The target was a DUF3820 family protein: MSAIGKQTTDNGQPSMDQQKQLIKLAHTKMPFGKYEGRYLIDLPEYYVVWYHNKGFPKGELGQQLQLIYELKLNGLEHLIRTIKIKFPKP

The starting antibody Fv (heavy and light chains prefixed H: and L:, target unprefixed, each numbered sequentially) was: VH: EVQLVQSGAEVKKPGSSVKVSCKASGYTFSKLRISWVRQAPGQGLEWMGEIRIEKDETYYAQKFQGRVTITADESTSTAYMELSSLRSEDTAVYYCARPKKRSYTGLFYWGQGTLVTVSS VL: NFMLTQPHSVSESPGKTVTISCTRSSGDIGIEYVQWYQQRPGSAPTTVIYRDDERPSGVPDRFSGSIDSSSNSASLTISGLKTEDEADYYCQSYDPFTTSYVFGGGTKLTVL

The two are predicted to dock like this:
Amino acid sequence: MSAIGKQTTDNGQPSMDQQKQLIKLAHTKMPFGKYEGRYLIDLPEYYVVWYHNKGFPKGELGQQLQLIYELKLNGLEHLIRTIKIKFPKP
Amino acid sequence: EVQLVQSGAEVKKPGSSVKVSCKASGYTFSKLRISWVRQAPGQGLEWMGEIRIEKDETYYAQKFQGRVTITADESTSTAYMELSSLRSEDTAVYYCARPKKRSYTGLFYWGQGTLVTVSS
Amino acid sequence: NFMLTQPHSVSESPGKTVTISCTRSSGDIGIEYVQWYQQRPGSAPTTVIYRDDERPSGVPDRFSGSIDSSSNSASLTISGLKTEDEADYYCQSYDPFTTSYVFGGGTKLTVL
């Protein structure tokens, strides 16, 4: 079961907070390291796997990287790319 | 060219605090990231923390968490590092340093260093 | 959390080639960029290599950097050694888990 599935409401649909979280995720850039400035969804898979195996950092970034890991694991990257297009940031 | 000019050497007693300044010139100060790195006599380089001035975000090495405070004053284009509860092992040269644009995982511009001596 | 281990010292004659190693204790050396610094006594460090193998403007092309995944290490290679290359050399990587810069212990290069 993916982390996205665990963050939905009892009826299996994203809550308002979850939808807002996914929109923010789609527009979040990596703030540290080798790939600083790259959108989280565009991080190379090996880099996200490294975070997963080492343990994600605490806080919002860690939660976002966990979601990116799960999205890549489940082949759902297109969901985030579609959200980026549908909900552009100014 | 960006220059980082630090305050002069200091002699401190154990238990006191020191505040070292780092004046930046030659670039928009609010866009800078300033790290602090120390070097005890005959020893290697040790990263202490960093401020990202535009967002007022600070990050500290775990070893110094609770003892170090890094701040910046945009009106004077000056970053500060304050280390409290000084011990003799805090005797070191303290450097401010910054990355260059698009190369944030390393440090390119360094101040001249500030010797802080903590006498027992 | 990882450490970078360098030899304490290396020496070589003028005109020869030296390689300084930087071995990462855990996690892949290639996961983050490695940077190399030169430090002369009484002076602040200066960058000689960044992003594993790139030279800043003004650094001679006899300085080169490389990554070796099999030994989990980075290397600084200095060819055509000159007496002015005598200095301390530090490798450095980044730990995104702790948001910190991690330095190796340093290597004293002596040019005989």
């Amino acid at each position: 079961m993916s982390a996205i599935g665990k963050q939905t409401t009892d009826n299996g649909q994203p809550s308002m907070d979850q939808q807002k979280q996914l929109i923010k995720l789609a527009h979040t850039k990596m703030p540290f390291g080798k790939y600083e400035g790259r959108y989280l969804i565009d991080l190379p898979e090996y880099y996200v796997v490294w975070y997963h195996n080492k343990g994600f950092p605490k806080g919002e970034l860690g939660q976002q990287l966990q979601l990116i890991y799960e999205l890549k694991l489940n082949g759902l990257e297109h969901l985030i790319r579609t959200i980026k297009i549908k909900f552009p940031k100014p | 060219e960006v220059q980082l000019v630090q305050s002069g050497a200091e002699v401190k007693k154990p238990g006191s605090s020191v505040k070292v300044s780092c004046k930046a010139s030659g670039y928009t100060f609010s866009k800078l990231r300033i790290s602090w790195v120390r070097q005890a006599p005959g020893q290697g380089l040790e990263w202490m923390g960093e401020i990202r001035i535009e967002k007022d975000e600070t990050y500290y090495a775990q070893k110094f968490q609770g003892r170090v405070t890094i701040t910046a004053d945009e009106s004077t284009s000056t970053a500060y590092m304050e280390l409290s509860s000084l011990r003799s092992e805090d005797t070191a040269v303290y450097y401010c340093a910054r990355p260059k644009k698009r190369s944030y995982t390393g440090l390119f511009y360094w101040g001249q260093g500030t010797l802080v001596t903590v006498s027992s | 959390n990882f450490m970078l281990t360098q030899p304490h010292s290396v020496s070589e004659s003028p005109g020869k080639t030296v390689t300084i190693s930087c071995t990462r204790s855990s996690g892949d050396i290639g996961i983050e960029y490695v940077q190399w610094y030169q430090q002369r006594p009484g002076s602040a460090p200066t960058t000689v290599i960044y992003r594993d193998d790139e030279r800043p403007s003004g650094v001679p092309d006899r300085f080169s950097g490389s990554i070796d995944s099999s030994s989990n290490s980075a290397s600084l290679t200095i060819s055509g050694l000159k007496t002015e290359d005598e200095a301390d050399y530090y490798c450095q990587s980044y730990d995104p888990f702790t948001t910190s810069y991690v330095f190796g212990g340093g290597t004293k290069l002596t040019v005989l």

Every structure and effect described here was predicted, with no input from binding measurements.

## Variant 1

H:Arg33→Glu + L:Gly30→Ala made the antibody far less likely to bind, by the model. H:Arg33 had formed a salt bridge with target Glu36, and the L:Gly30 backbone had hydrogen-bonded to Lys34. The variant could not be placed reliably on the target. Repulsion between two glutamates was a plausible cause, although alanine may also have strained CDR-L1.

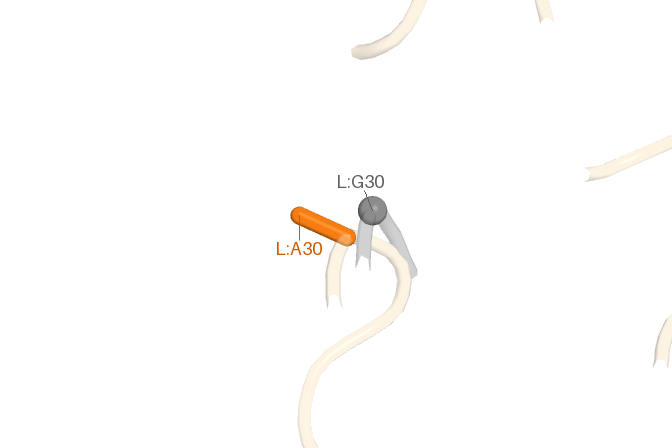
L:Gly30→Ala, with the old side chain gray and the new one orange; target residues are blue in close-ups, but none is near enough to appear here. Here and below, any dashes link polar atoms that lie close in one sampled model; the discussion ignores those that don't recur across predictions.

## Variant 2

With H:Tyr104→Pro + L:Tyr94→Phe, predicted affinity was higher, and this became the parent sequence. In CDR-H3, proline rested against Glu36 as tyrosine had, while the CDR-L3 ring still covered Phe32 and Gly33. These unchanged contacts did not explain the gain. Proline may have stiffened its loop, or removing the L:Tyr94 hydroxyl may have suited a nonpolar patch.

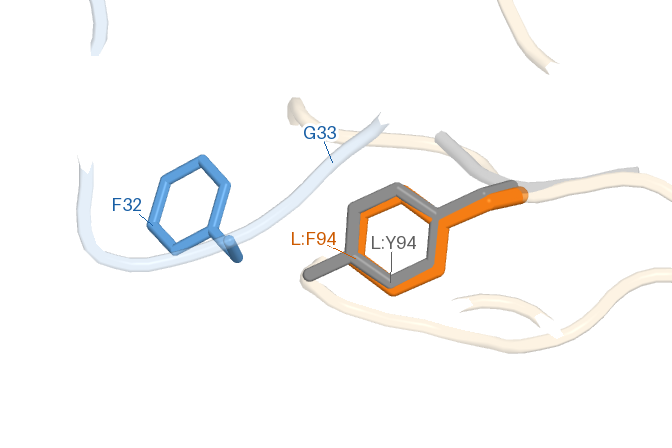
L:Tyr94→Phe beside target Phe32 and Gly33.

## Variant 3

L:Glu32→Tyr + L:Phe94→Met + L:Phe97→His was predicted to be severely damaging. L:Glu32 had hydrogen-bonded to Tyr47 and the Lys34 backbone, L:Phe94 had covered Phe32 and Gly33, and L:Phe97 had lain against Trp50, Lys54 and Gly55. No dependable binding mode emerged. Losing a carboxylate and two phenyl rings together probably disrupted both hydrogen bonding and packing.

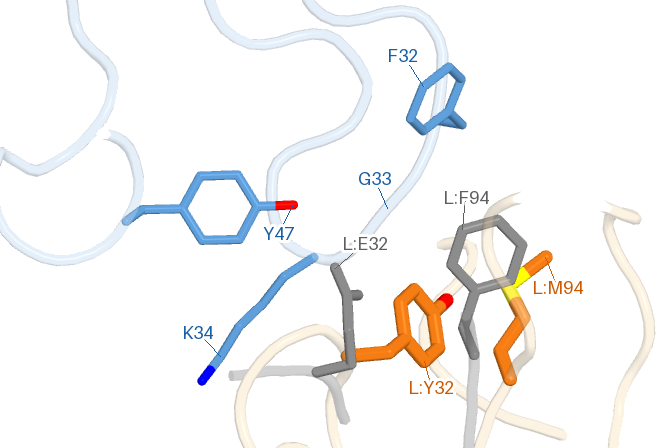
L:Glu32→Tyr + L:Phe94→Met with target Phe32, Gly33, Lys34 and Tyr47.

## Variant 4

After H:Ser103→Pro + H:Pro104→Tyr + L:Gly30→Asp, the modelled interface deteriorated. H:103 had no stable target contact before or after. H:Tyr104 met Gly33, whereas proline had met Glu36, and neighboring H:Thr105 lost its own Gly33 contact. Shifting the proline may have reshaped CDR-H3, though L:Asp30 could have contributed despite keeping the backbone bond to Lys34.

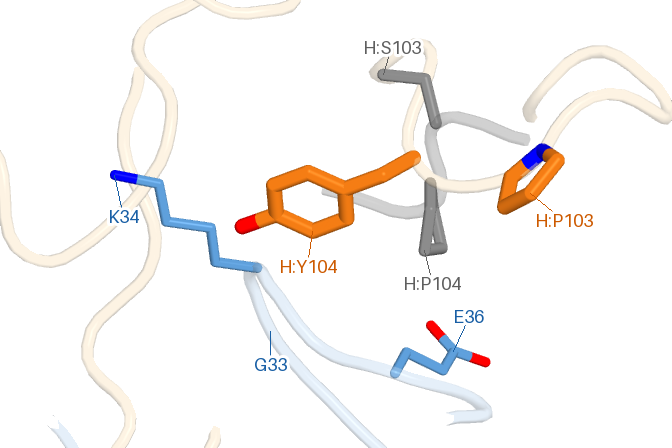
H:Ser103→Pro + H:Pro104→Tyr with target Gly33, Lys34 and Glu36.

## Variant 5

H:Thr105→Phe + L:Tyr33→Phe was predicted to be tolerated, without a gain, so the parent sequence stayed. The larger H:Phe105 reached Lys34 as well as Gly33. L:Phe33 leaned on Lys34 just as tyrosine had, suggesting that the ring, more than the hydroxyl, supplied that contact.

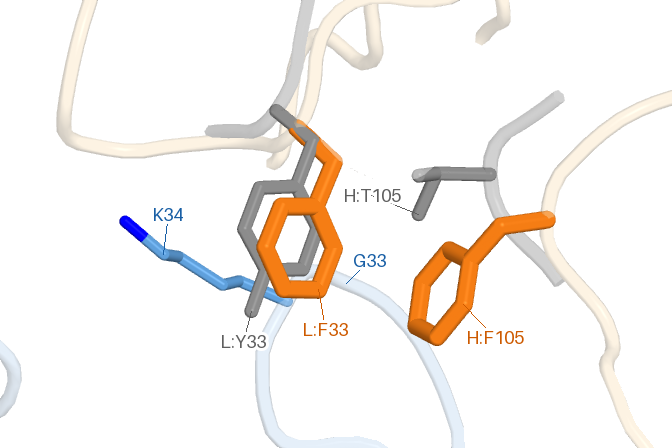
H:Thr105→Phe + L:Tyr33→Phe near target Gly33 and Lys34.

## Variant 6

L:Ile31→Asp + L:Pro96→Tyr was computed to be highly unfavorable. L:Ile31 had nestled against Tyr46, Tyr47 and Trp50, and L:Pro96 against Phe32, Trp50 and Tyr51. The variant's position on the target was uncertain. Burying a charge among these aromatic rings would be costly, and tyrosine may not have fitted where the compact proline sat.

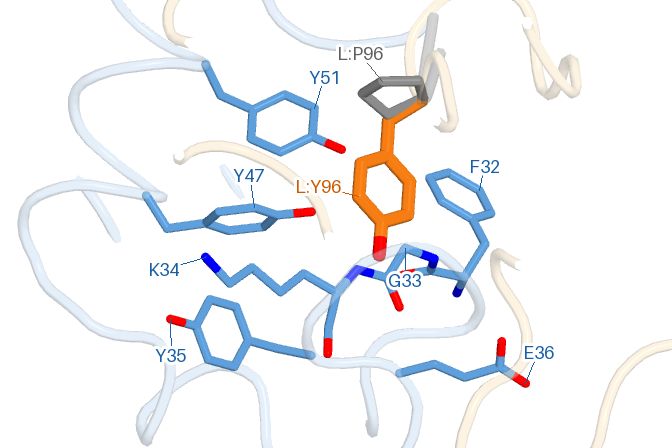
L:Pro96→Tyr, overlaid on the parent's pose, with target Phe32, Gly33, Lys34, Tyr35, Glu36, Tyr47 and Tyr51.

## Variant 7

H:Lys55→Asp + H:Thr105→Gln + L:Tyr101→Phe left predicted affinity about the same and was not kept. Neither H:55 nor L:101 consistently touched the target, before or after. H:Gln105 replaced packing against Gly33 with hydrogen bonds to the Gly33 and Lys34 backbone. Such bonds may add little when they merely replace bonds to water.

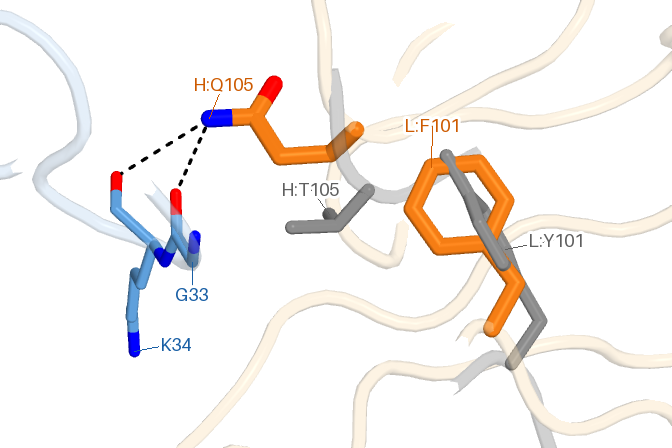
H:Thr105→Gln + L:Tyr101→Phe with target Gly33 and Lys34.

## Variant 8

H:Pro104→Lys + L:Pro56→Ser was computed to be roughly neutral, and the parent sequence was retained. Although lysine could in principle pair with Glu36, it only grazed the residue that proline had rested against. L:56, in CDR-L2, made no lasting contact in either form.

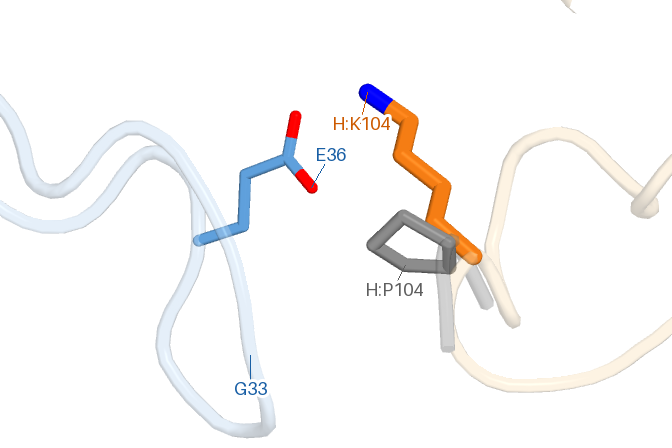
H:Pro104→Lys near target Gly33 and Glu36.

## Variant 9

For L:Ile31→Phe + L:Phe94→Tyr, predicted affinity was lower. L:Phe31 kept Tyr47 and Trp50 but exchanged Tyr46 for Tyr51, while L:Tyr94 touched only Gly33. L:Pro96 lost Phe32 and Tyr51, and H:Arg52 and H:Tyr59 picked up Phe32. Since L:Tyr94 had reached Phe32 in the starting design, the bulkier L:Phe31 may have driven this rearrangement.

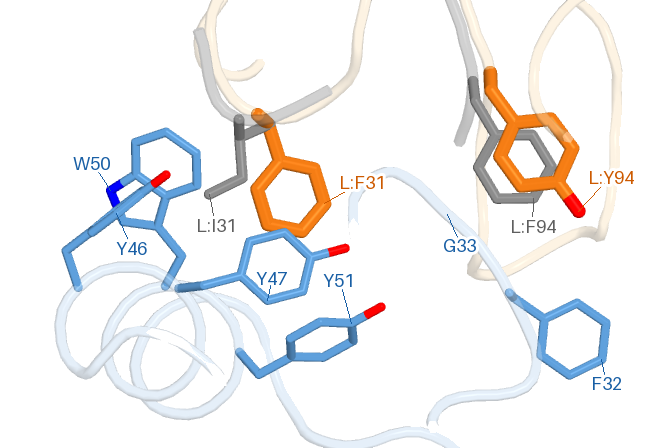
L:Ile31→Phe + L:Phe94→Tyr with target Phe32, Gly33, Tyr46, Tyr47, Trp50 and Tyr51.

## Variant 10

With L:Gly30→Asp + L:Ile31→Trp, the modelled interface deteriorated sharply. L:Asp30 kept the backbone bond to Lys34 and also touched Trp50. L:Trp31 lay against Trp50 and Lys54, abandoning isoleucine's contacts with Tyr46 and Tyr47. The indole was probably too large for that spot on the target helix, though replacing glycine may have cost something too.

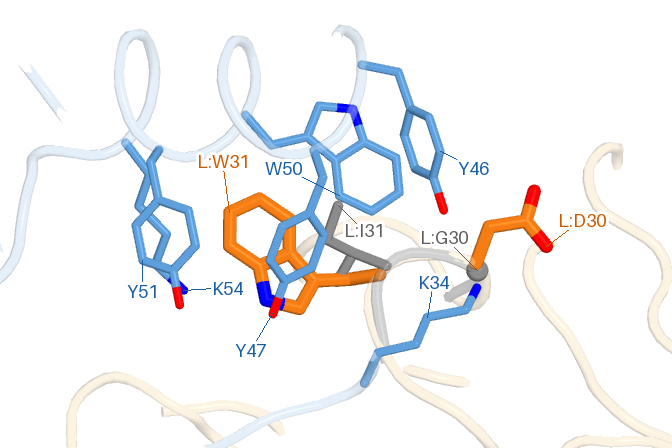
L:Gly30→Asp + L:Ile31→Trp with target Lys34, Tyr46, Tyr47, Trp50, Tyr51 and Lys54.

## Variant 11

H:Phe108→Ala + L:Phe97→Tyr + L:Thr99→Val was predicted to be advantageous, and all three substitutions entered the parent sequence. L:Tyr97 kept Trp50 and Lys54 and traded Gly55 for Tyr51 and Pro57. L:Val99 preserved threonine's contact with Phe32, while L:Pro96 lost its own. Valine has a methyl in place of threonine's hydroxyl, which plausibly suited that ring. H:108 had no persistent target contact either way, so any contribution from it was presumably indirect.

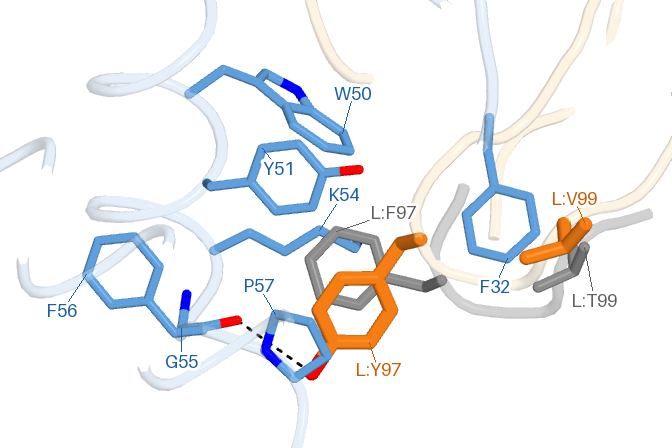
L:Phe97→Tyr + L:Thr99→Val with target Phe32, Trp50, Tyr51, Lys54, Gly55, Phe56 and Pro57.

## Variant 12

H:Tyr59→Trp + L:Tyr97→Phe was more likely to bind, by the model, and became the parent sequence. In CDR-H2, H:Trp59 kept the Phe32 contact, perhaps benefiting from its broader ring. The restored L:Phe97 held Trp50, Lys54 and Pro57, releasing Tyr51 and regaining Gly55. The hydrogen bond to the Pro31 backbone passed from H:Arg52 to H:Arg33, and H:Pro104 shifted from Glu36 to Lys34. Neither substitution could be credited alone.

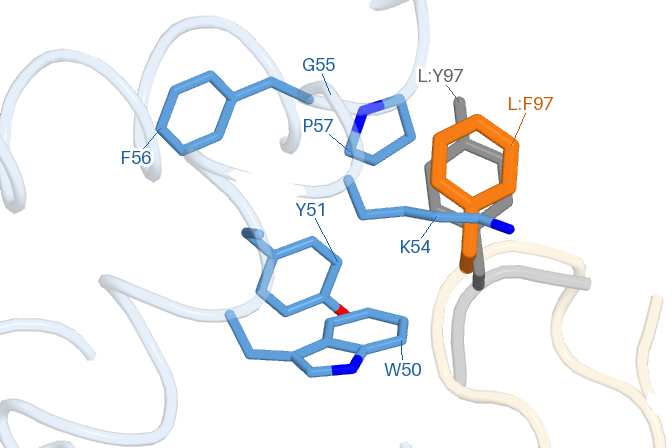
L:Tyr97→Phe with target Trp50, Tyr51, Lys54, Gly55, Phe56 and Pro57.

## Variant 13

L:Gly30→Asn + L:Tyr33→His + L:Pro96→Ala gave much lower predicted affinity. Both CDR-L1 positions kept their Lys34 contacts. L:Ala96 merely touched Tyr51, whereas proline had packed against Tyr47 and Trp50 and hydrogen-bonded through its backbone to Tyr51. H:Arg52 took back the Pro31 bond from H:Arg33 and engaged Phe32 and Glu36, while H:Pro104 lost Lys34. Losing the L:Pro96 ring was a likely, though not isolated, cause.

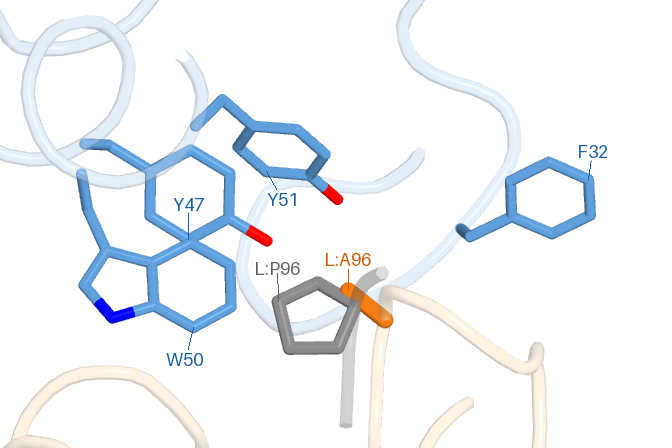
L:Pro96→Ala with target Phe32, Tyr47, Trp50 and Tyr51.

## Variant 14

H:Pro104→Met + L:Asp28→Glu + L:Tyr33→Phe was computed to be unfavorable. Methionine contacted Glu36 instead of proline's partner, Lys34. L:Phe33 stayed against Lys34, and L:28 still lacked a steady contact. Since L:Phe33 had appeared tolerated in variant 5, a looser CDR-H3 was one possibility, but variant 8 had removed the same proline without evident cost.

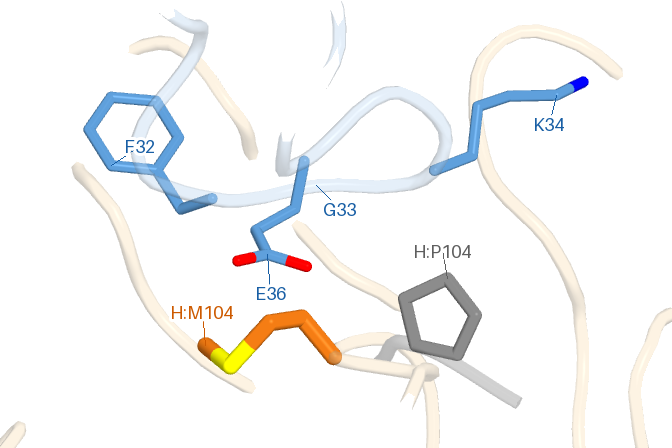
H:Pro104→Met with target Phe32, Gly33, Lys34 and Glu36.

## Variant 15

L:Phe97→Met + L:Val99→Thr was predicted to be very damaging. Methionine retained Trp50 and Lys54 but lost Gly55 and Pro57, while threonine still touched Phe32. The L:Pro96 bond to Tyr51 and the H:Pro104 contact with Lys34 also disappeared. A flexible chain probably covered this surface less well than a flat ring, and the hydroxyl returning beside Phe32 may have added to the cost.

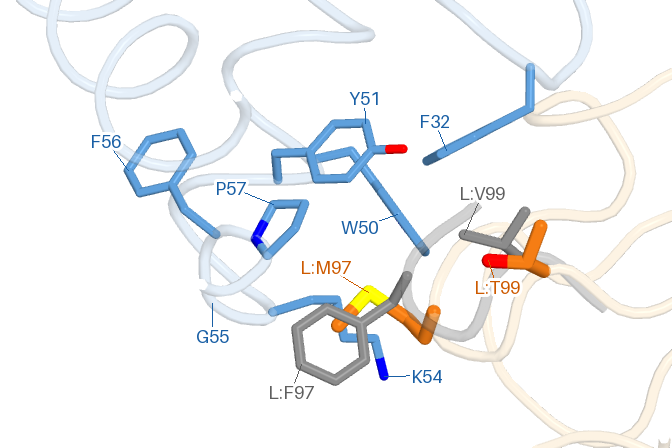
L:Phe97→Met + L:Val99→Thr with target Phe32, Trp50, Tyr51, Lys54, Gly55, Phe56 and Pro57.

## What the predictions favored

Variant 12 was the best design overall: VH: EVQLVQSGAEVKKPGSSVKVSCKASGYTFSKLRISWVRQAPGQGLEWMGEIRIEKDETWYAQKFQGRVTITADESTSTAYMELSSLRSEDTAVYYCARPKKRSPTGLAYWGQGTLVTVSS VL: NFMLTQPHSVSESPGKTVTISCTRSSGDIGIEYVQWYQQRPGSAPTTVIYRDDERPSGVPDRFSGSIDSSSNSASLTISGLKTEDEADYYCQSFDPFTVSYVFGGGTKLTVL

It differed from the start by H:Tyr59→Trp + H:Tyr104→Pro + H:Phe108→Ala + L:Tyr94→Phe + L:Thr99→Val. By the model, it was far more likely to bind, and its interface was predicted with confidence.

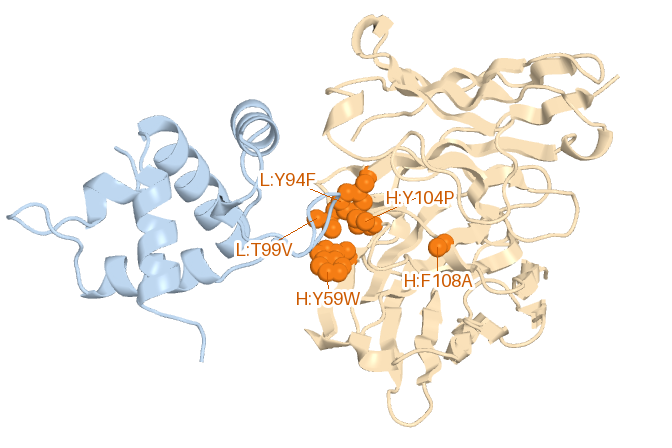
The final complex, with the target pale blue, the binder pale orange and side chains that differ from the start as orange spheres.

Because substitutions always came in groups, preferences at single positions remained inferences. Against the target's aromatic helix face (Tyr46, Tyr47, Trp50 and Tyr51), the predictions favored compact, nonpolar L:Ile31 and L:Pro96, with Phe or Tyr at L:97 extending toward Pro57. Around target Phe32, they favored hydrophobic H:Trp59, L:Phe94 and L:Val99.

The favored polar anchors were a positive H:Arg33 facing Glu36, L:Glu32 hydrogen-bonding to Tyr47 and the Lys34 backbone, and L:Gly30 offering its backbone to Lys34, which the L:Tyr33 ring also covered. H:105 accepted varied side chains, and H:104 did best with proline or lysine.

The predictions argued against an acid at H:33, charge or large rings at L:31, methionine or histidine at L:97, and replacing L:Gly30, L:Glu32 or L:Pro96.